# Mutating an antibody Fv against a Roadblock/LAMTOR2 domain protein

The surface covered by this antibody Fv comprises a helix face, neighboring strands and loops, and an acidic stretch near the C-terminus. It belongs to a Roadblock/LAMTOR2 domain-containing protein from Actinomycetota. All structures and binding effects described here were computed, not measured.

Target sequence: MYESAEKAFKEMLDISTDIDKAILYAGETVVTSNFPESLNAAMIAKGQQLAAMGDARAADMKSAPLTQLVVDAGCAGMVFFAREPKADGLAVLATGKKDSRIGLVFYDMKTCMRDAQEVEEEAEAEA

Starting Fv: VH: EVQLLESGGGLVQPGGSLRLSCAASGLTFRISSLTWVRQAPGKGLEWVSGINGNGGIIYYADSVKGRFTISRDNSKNTLYLQMNSLRAEDTAVYYCAKADNGSGILDYWGQGTLVTVSS VL: DIQMTQSPSSLSASVGDRVTITCRSSQGIEYFLAWYQQKPEKAPQSLIYAARVLVSGVPSRFSGSGSGTDFTLTISNLQPEDFATYYCQQYYTGPRTFGGGTKVEIK

Computed backbone of the complex, before any changes:
């Protein structure tokens, strides 16, 4: 249970009017999510697929690792992926409405990961 | 810095049981995916089993399914491998390894513990 | 389980050579391929993930390529410290299987 990470995630969802569903995860481990629980594994797999492809393409351009990616599906909306390399491998995969404000969504996602990581670092040091 | 230390290896007769432990430090254990990898003397690496941070996802190699059980105790930062019905072909050095959350590779390895299954 | 076939099983080379090691998966694994180096009596060390991204601190003479089912590790300008056994590993799905290994020996 990551009470402070859940708080950061809830704040992200409360602040953003563009994000519909999101999952905060580390590797194969769900930290918190507002997707139906049965979908969490599939969402992590999709995030990992985006990250692996992005890392490979970015490395071809000497710019790895991938940190952010957006898929704009027009009227169907948007998918956002972000990871924070400094946040112990935290990542967020999110869906948003069409015409989402991409810069604000990524700012909110990065803030969520940063705030979740600061709590994780404190817990690790205390242990 | 991440440190992984295996223990519990030894000599055991075929059909016997053994429990391996891996003590972890310097990481956020509860979100770390952990893995057992073994290497028979003079042979290559064999992935044995893996478990995600909350224990919700577990995988076993076909060669150990039904005989080995991976588990973790997040309050003790410890990974376990319970090995039952041991066979001679299970003789190997057993490594504990951590998968990097970003890349997915095994970026930290323990020194290994030797398991010998012999009459 | 996804089978990983590495070739050659061993090779001999001289310092300064360019060597190439191949890895083939029994099904598509997209970019989910890692390379490891192992020296005698040591735990393996990671070299490459996502088929081509160098792990921090790995010398640039190492490179990876490929996607799907066919992958390559290349070592250019081989150095004395590069004589070791190399393993590929798929991490597309668990179980996360290794290739059989390639021993790179001094000629």
């Amino acid at each position: 249970m990551y009470e402070s990470a859940e708080k950061a995630f809830k704040e992200m969802l409360d602040i953003s009017t563009d994000i519909d569903k999101a999952i905060l995860y580390a590797g194969e481990t769900v930290v918190t999510s507002n997707f139906p629980e049965s979908l969490n594994a599939a969402m992590i797999a999709k995030g990992q697929q985006l990250a692996a492809m992005g890392d490979a393409r970015a490395a071809d351009m000497k710019s790895a690792p991938l940190t952010q990616l957006v898929v704009d599906a027009g009227c169907a909306g948007m998918v956002f992926f972000a990871r924070e390399p400094k946040a112990d491998g935290l990542a967020v995969l999110a869906t948003g409405k069409k015409d989402s404000r991409i810069g604000l969504v990524f700012y909110d996602m990065k803030t969520c990961m940063r705030d979740a990581q600061e709590v994780e670092e404190e817990a690790e040091a205390e242990a | 810095e991440v440190q992984l230390l295996e223990s519990g290896g030894g000599l055991v007769q075929p059909g016997g049981s053994l429990r391996l432990s891996c003590a972890a430090s310097g990481l956020t254990f509860r979100i770390s995916s952990l893995t057992w990898v073994r290497q028979a003397p003079g042979k290559g690496l064999e992935w044995v089993s893996g478990i995600n941070g909350n224990g919700g996802i577990i995988y076993y190699a076909d060669s150990v399914k039904g005989r080995f059980t991976i588990s973790r105790d997040n309050s003790k930062n410890t990974l376990y491998l319970q090995m039952n019905s041991l066979r001679a072909e299970d003789t190997a050095v057993y490594y504990c390894a951590k998968a990097d959350n970003g890349s997915g590779i095994l970026d930290y390895w323990g020194q290994g513990t030797l398991v010998t299954v012999s009459s | 389980d996804i089978q990983m076939t590495q070739s050659p099983s061993s090779l001999s080379a001289s310092v300064g050579d360019r060597v190439t090691i191949t890895c083939r998966s029994s099904q598509g694994i997209e970019y989910f391929l890692a390379w490891y180096q192992q020296k005698p009596e040591k735990a393996p060390q990671s070299l490459i993930y996502a088929a081509r991204v160098l792990v921090s601190g790995v010398p640039s003479r190492f490179s990876g390529s490929g996607s799907g089912t066919d992958f390559t590790l290349t070592i250019s300008n081989l150095q004395p410290e590069d004589f070791a056994t190399y393993y590929c590993q798929q991490y597309y799905t668990g179980p996360r299987t290794f290739g059989g290994g390639t021993k790179v020996e001094i000629k």

Heavy- and light-chain residues carry the prefixes H: and L:, and unprefixed residues belong to the target. Numbering is sequential along each chain. Initially, the light chain covered the helix from Q48 to D60, while the heavy chain reached A26 to T29, the D88 loop, E120 and E124. Each variant was compared with the parent sequence, the best design up to that point.

## 1. H:R30Q/H:G53R

H:R30 in CDR-H1 packed on Y2 and formed a salt bridge with E120, while the backbone of H:G53 in CDR-H2 hydrogen-bonded to T29. The mutations were predicted to impair binding severely. No reliable pose emerged. Lost charge pairing or crowding beside T29 could have been responsible.

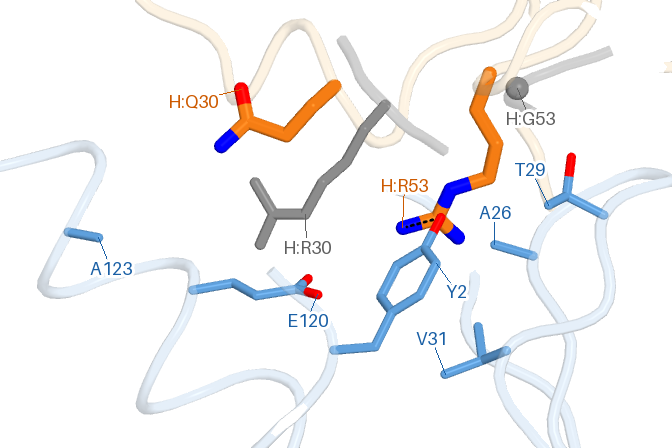
H:R30Q/H:G53R near Y2, T29 and E120, with old side chains gray, new ones orange and target residues blue. In every panel, a dashed line is a polar contact in that particular model; the text goes by what most predictions agree on, which may be fewer bonds.

## 2. H:Y59R/L:Y31S

H:Y59 in CDR-H2 only grazed E28, whereas L:Y31 in CDR-L1 lay across A52, M53, A56 and R57. Predicted binding was greatly reduced, and the Fv could not be placed confidently. Serine probably could not replace the ring's broad cover of the helix, although H:Y59R may have contributed.

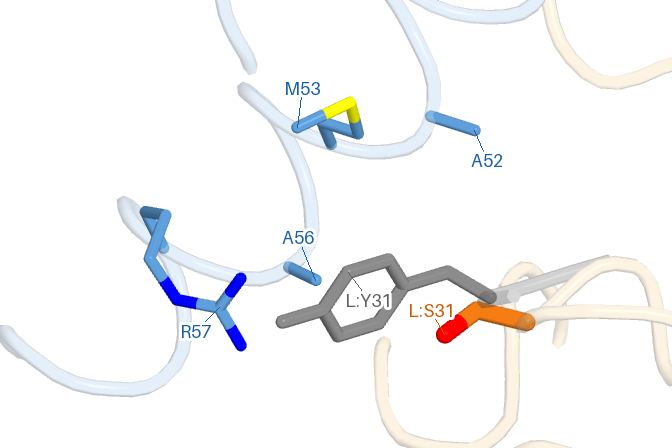
L:Y31S beside A52, M53, A56 and R57.

## 3. H:G53L/H:N101D

Besides the glycine at T29, this variant changed H:N101 in CDR-H3, which packed on A26, G27 and G89 and hydrogen-bonded to the D88 backbone. The predicted effect was strongly negative, with no dependable pose. Leucine may have been too bulky, and aspartate would bring a negative charge near D88 while losing the amide's hydrogen-bond donor.

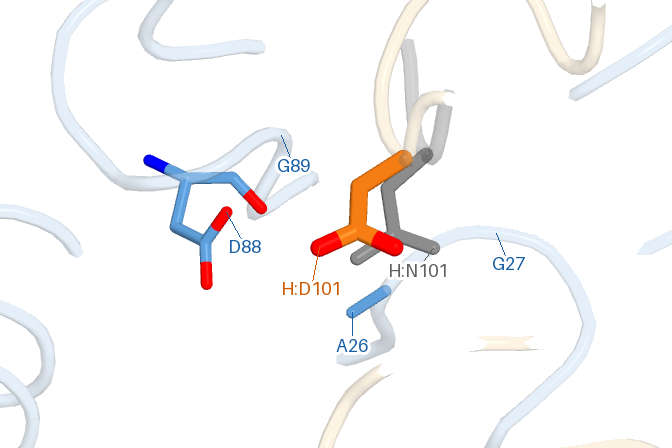
H:N101D laid onto the parent's pose, with A26, G27, D88 and G89.

## 4. H:G53R/L:R52N

H:G53 bonded to T29, and L:R52 in CDR-L2 packed on A56 and formed a salt bridge with D60, despite lying near the positive R57. The pair was predicted to be highly deleterious. The pose became uncertain, perhaps through crowding at T29, loss of the salt bridge, or both.

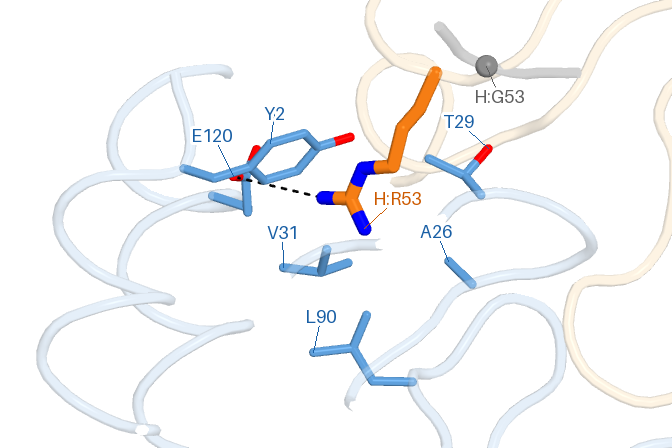
H:G53R among Y2, A26, T29, V31, L90 and E120.

## 5. H:Y59G/L:Y49E

H:Y59 had little contact with E28, and the framework residue L:Y49 rested on D55. This variant was predicted to be very damaging and yielded no trustworthy complex. Glutamate would plausibly repel D55, while glycine might loosen CDR-H2.

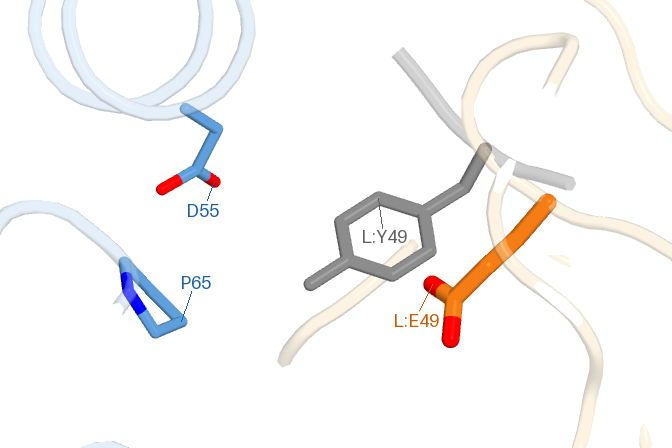
L:Y49E next to D55 and P65.

## 6. H:S33N/L:A50W

H:S33 in CDR-H1 hydrogen-bonded to E28, and L:A50 in CDR-L2 lightly touched A52, D55 and A56. Predicted binding was reduced. The asparagine hardly reached E28. Tryptophan packed on A52 and hydrogen-bonded to D55, but the contacts of L:Y31 with M53, L:Y49 with D55 and L:V53 with A64 disappeared. The large ring may have gained its contacts at its neighbors' expense.

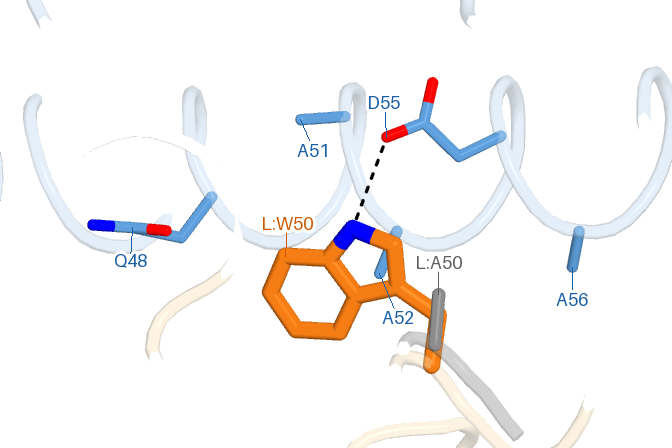
L:A50W against Q48, A52, D55 and A56.

## 7. H:S33V/L:R52Y

These positions supplied a hydrogen bond to E28 and a salt bridge to D60, respectively. Mutating both was predicted to impair binding greatly, and no convincing pose remained. Valine has no hydroxyl and tyrosine no positive charge, so both acidic residues probably lost a partner.

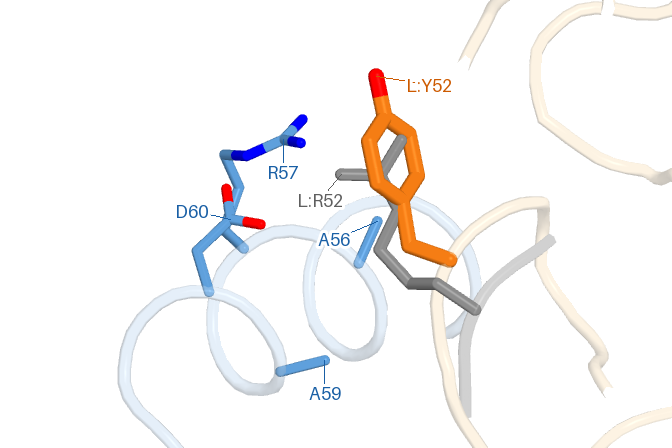
L:R52Y near A56, R57, A59 and D60.

## 8. H:G53A/H:G102D

H:G53 held T29 through its backbone, while H:G102 in CDR-H3 only brushed R83 and G89. The combination was predicted to be neutral, and the parent was kept. Alanine preserved the backbone bond and packed on T29, and aspartate packed on R83. H:N52 and H:N54 gained contacts with T29, but H:S33 and H:N52 let go of E28, so gains and losses may have cancelled.

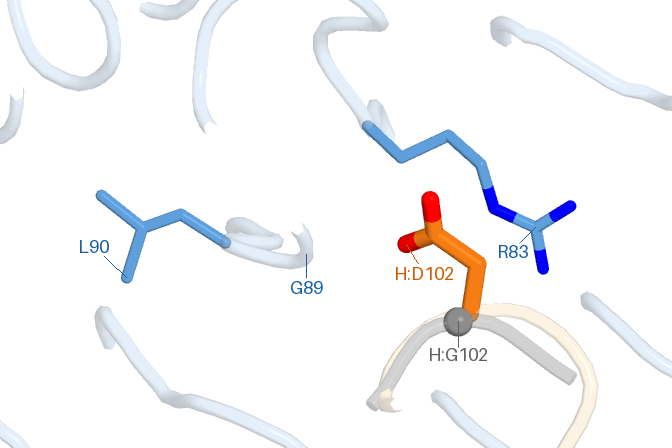
H:G102D with R83, G89 and L90.

## 9. H:I31R/H:I57P

H:I31 in CDR-H1 packed on A26 and D88, and H:I57 in CDR-H2 scarcely met E28. The mutations were predicted to improve binding, and both entered the parent sequence. Arginine kept the A26 contact and added a salt bridge with E120. Proline made no lasting contact, but nearby H:N54 gained a hydrogen bond to the V30 backbone. The H:S33 bond to E28 and the L:V53 contact with A64 were lost. Charge pairing or a stiffer CDR-H2 could explain the gain.

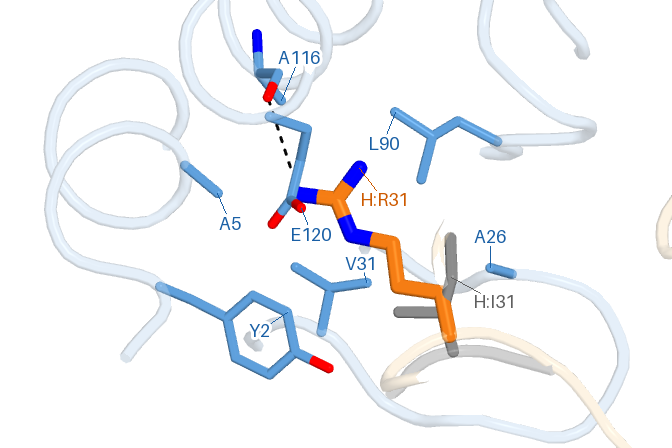
H:I31R among Y2, A26, V31, L90 and E120.

## 10. H:G53S/L:R96N

H:G53 still bonded to T29, and L:R96 in CDR-L3 formed a salt bridge with E28. Predicted binding was sharply reduced. Serine hydrogen-bonded to T29, but asparagine made no stable contact, and H:N52 and H:N54 lost their hold on E28 and V30. Removing the charge that paired with E28 was a likely cause, though serine may also have displaced CDR-H2.

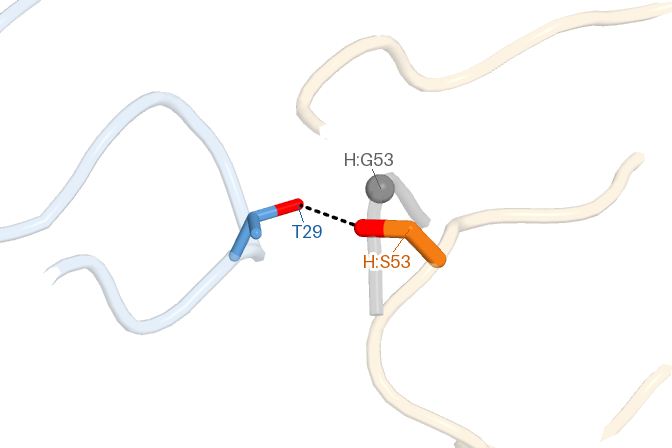
H:G53S beside T29.

## 11. H:G53Y/L:R96N

The same partners of T29 and E28 were mutated, now with tyrosine replacing the glycine. The predicted effect was again strongly negative. This time the pose itself was unreliable, which suggested that the ring fitted less easily than serine.

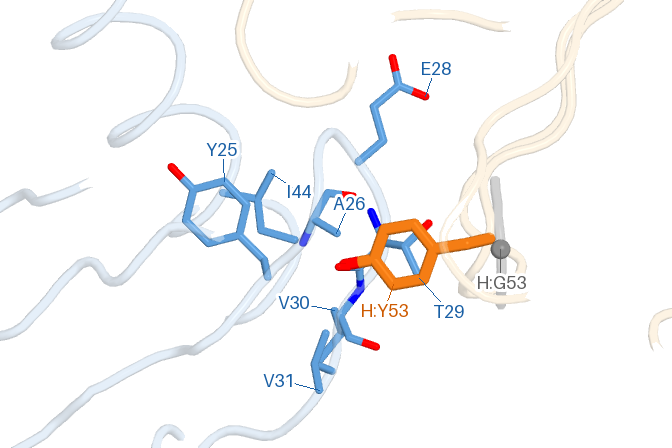
H:G53Y superimposed on the parent's pose, with A26, E28, T29, V30 and V31.

## 12. H:R30L/H:N101W

H:R30 paired with E120, and H:N101 sat among A26, G27 and G89, bonded to the D88 backbone. The variant was predicted to be highly deleterious. Leucine packed on M1 and Y2, while tryptophan packed on D88 and G89 and made a backbone bond with G27. H:R31 and H:N52 also gained contacts. These additions apparently could not replace the salt bridge and the asparagine's polar fit.

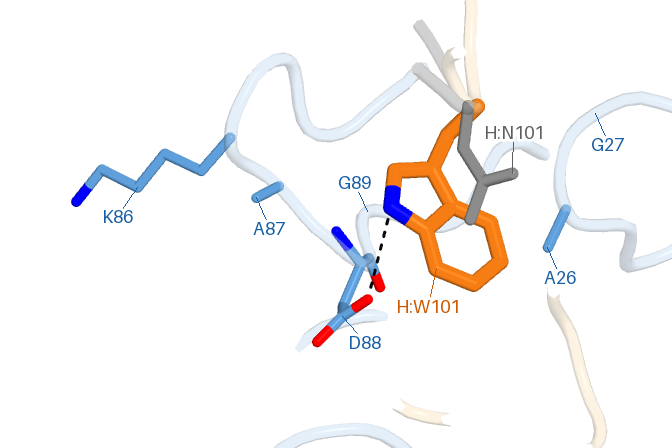
H:N101W near A26, G27, D88 and G89.

## 13. H:G53Y/L:V53L

H:G53 bonded to T29, and L:V53 in CDR-L2 packed on D55. These mutations were predicted to be severely damaging, and the Fv found no well-defined position. Valine to leucine is a modest change, so tyrosine was the likelier cause, as with other large residues at H:53.

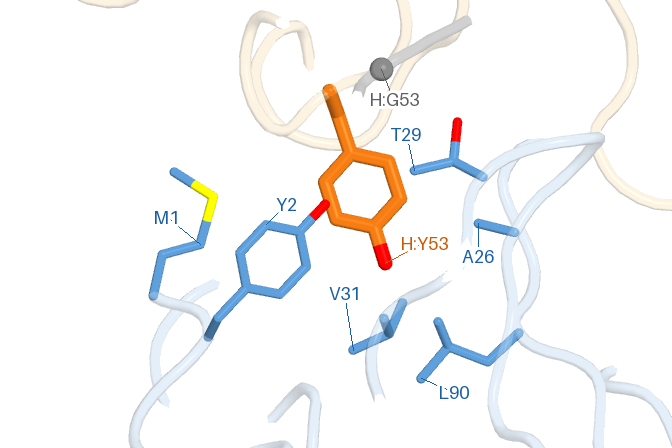
H:G53Y surrounded by Y2, A26, T29, V31 and L90.

## 14. L:E30K/L:Y49R

L:E30 in CDR-L1 skimmed Q49, and L:Y49 packed on D55. Predicted binding was much reduced. Lysine remained peripheral, while arginine formed a salt bridge with D55 but came close to R83, and the pose shifted. Repulsion and the loss of aromatic packing may have outweighed the new bridge.

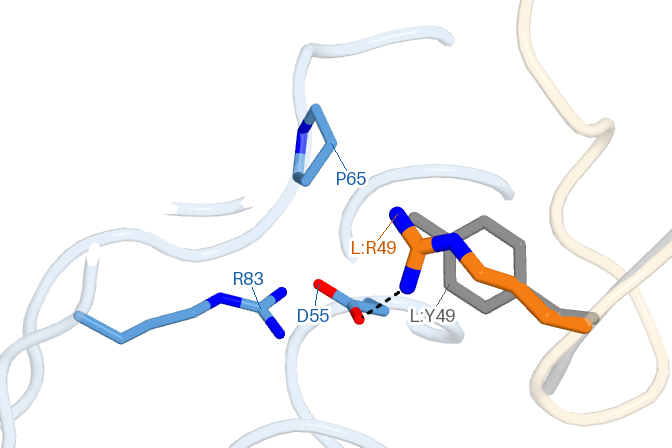
L:Y49R with D55, P65 and R83.

## 15. H:G102F/L:V53A

H:G102 made only glancing contact with R83 and G89, and L:V53 lay on D55. The pair was predicted to be beneficial and was carried forward. Phenylalanine packed on P65, R83, E84 and P85, and its backbone hydrogen-bonded to R83. Alanine only grazed D55 and A59, while L:A50 settled onto A52. The ring probably filled unused space that aspartate had only partly reached, although neither mutation was tested alone.

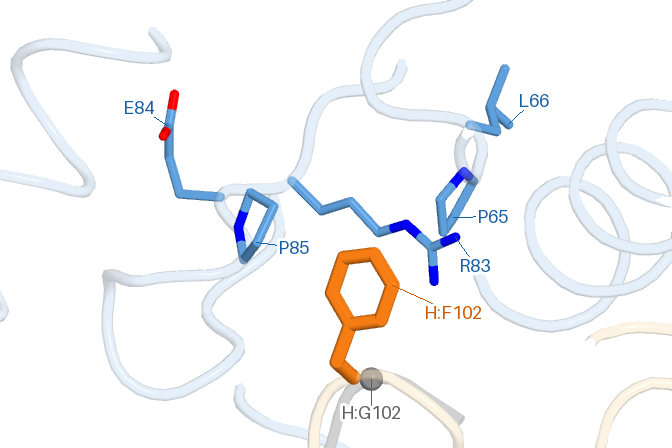
H:G102F against P65, L66, R83, E84 and P85.

## 16. H:R31I/L:Y92Q

H:R31 packed on A26 and paired with E120, whereas L:Y92 in CDR-L3 had no persistent target contact. Predicted binding was essentially unchanged, and the parent was retained. The restored isoleucine packed on Y2, A26 and D88, and glutamine also stayed clear of the target. Packing apparently could stand in for this salt bridge, so arginine alone may not explain the gain in variant 9.

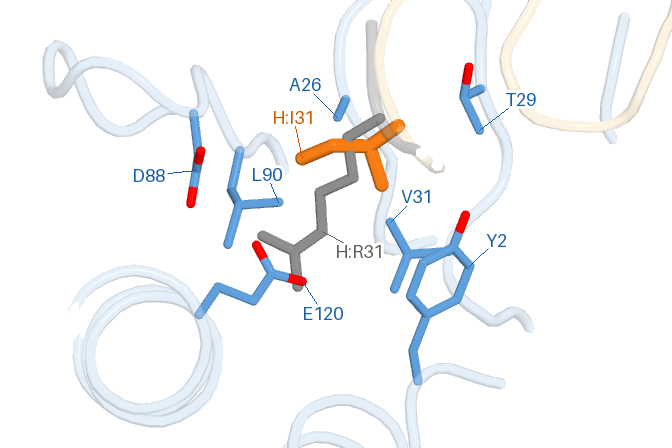
H:R31I among Y2, A26, D88 and E120.

## What this target wants from a binder

The best design was variant 15, carrying H:I31R/H:I57P/H:G102F/L:V53A. Its predicted binding was greatly improved over the start, with a confidently modelled interface.

Final Fv: VH: EVQLLESGGGLVQPGGSLRLSCAASGLTFRRSSLTWVRQAPGKGLEWVSGINGNGGPIYYADSVKGRFTISRDNSKNTLYLQMNSLRAEDTAVYYCAKADNFSGILDYWGQGTLVTVSS VL: DIQMTQSPSSLSASVGDRVTITCRSSQGIEYFLAWYQQKPEKAPQSLIYAARALVSGVPSRFSGSGSGTDFTLTISNLQPEDFATYYCQQYYTGPRTFGGGTKVEIK

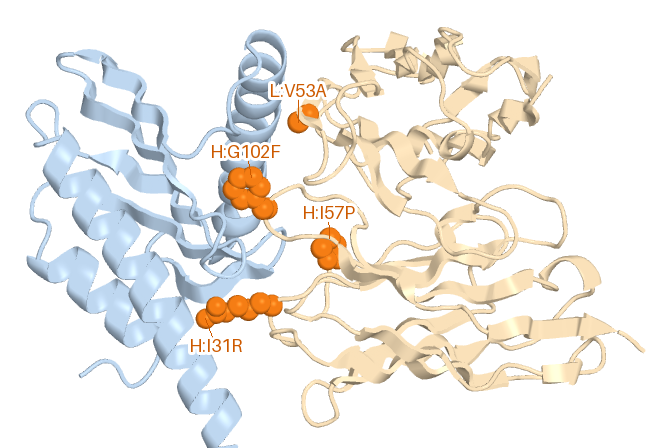
The final complex, with the target pale blue, the binder pale orange and side chains that differ from the start as orange spheres.

Because mutations came in pairs, individual preferences are inferences. The predictions favored arginines facing acidic residues: H:R30 at E120 and E124, L:R52 at D60, and L:R96 at E28. They favored aromatic rings on the helix (L:Y31, L:F32 and L:Y49) and at H:102, between P65 and P85. Asparagines at H:52, H:54 and H:101 suited the exposed target backbone, while H:31 accepted arginine or isoleucine.

The predictions also favored keeping H:53 small, as glycine or perhaps alanine. They argued against bulk there or at L:50, either charge at L:49, and aspartate or tryptophan at H:101, even where a mutation added contacts.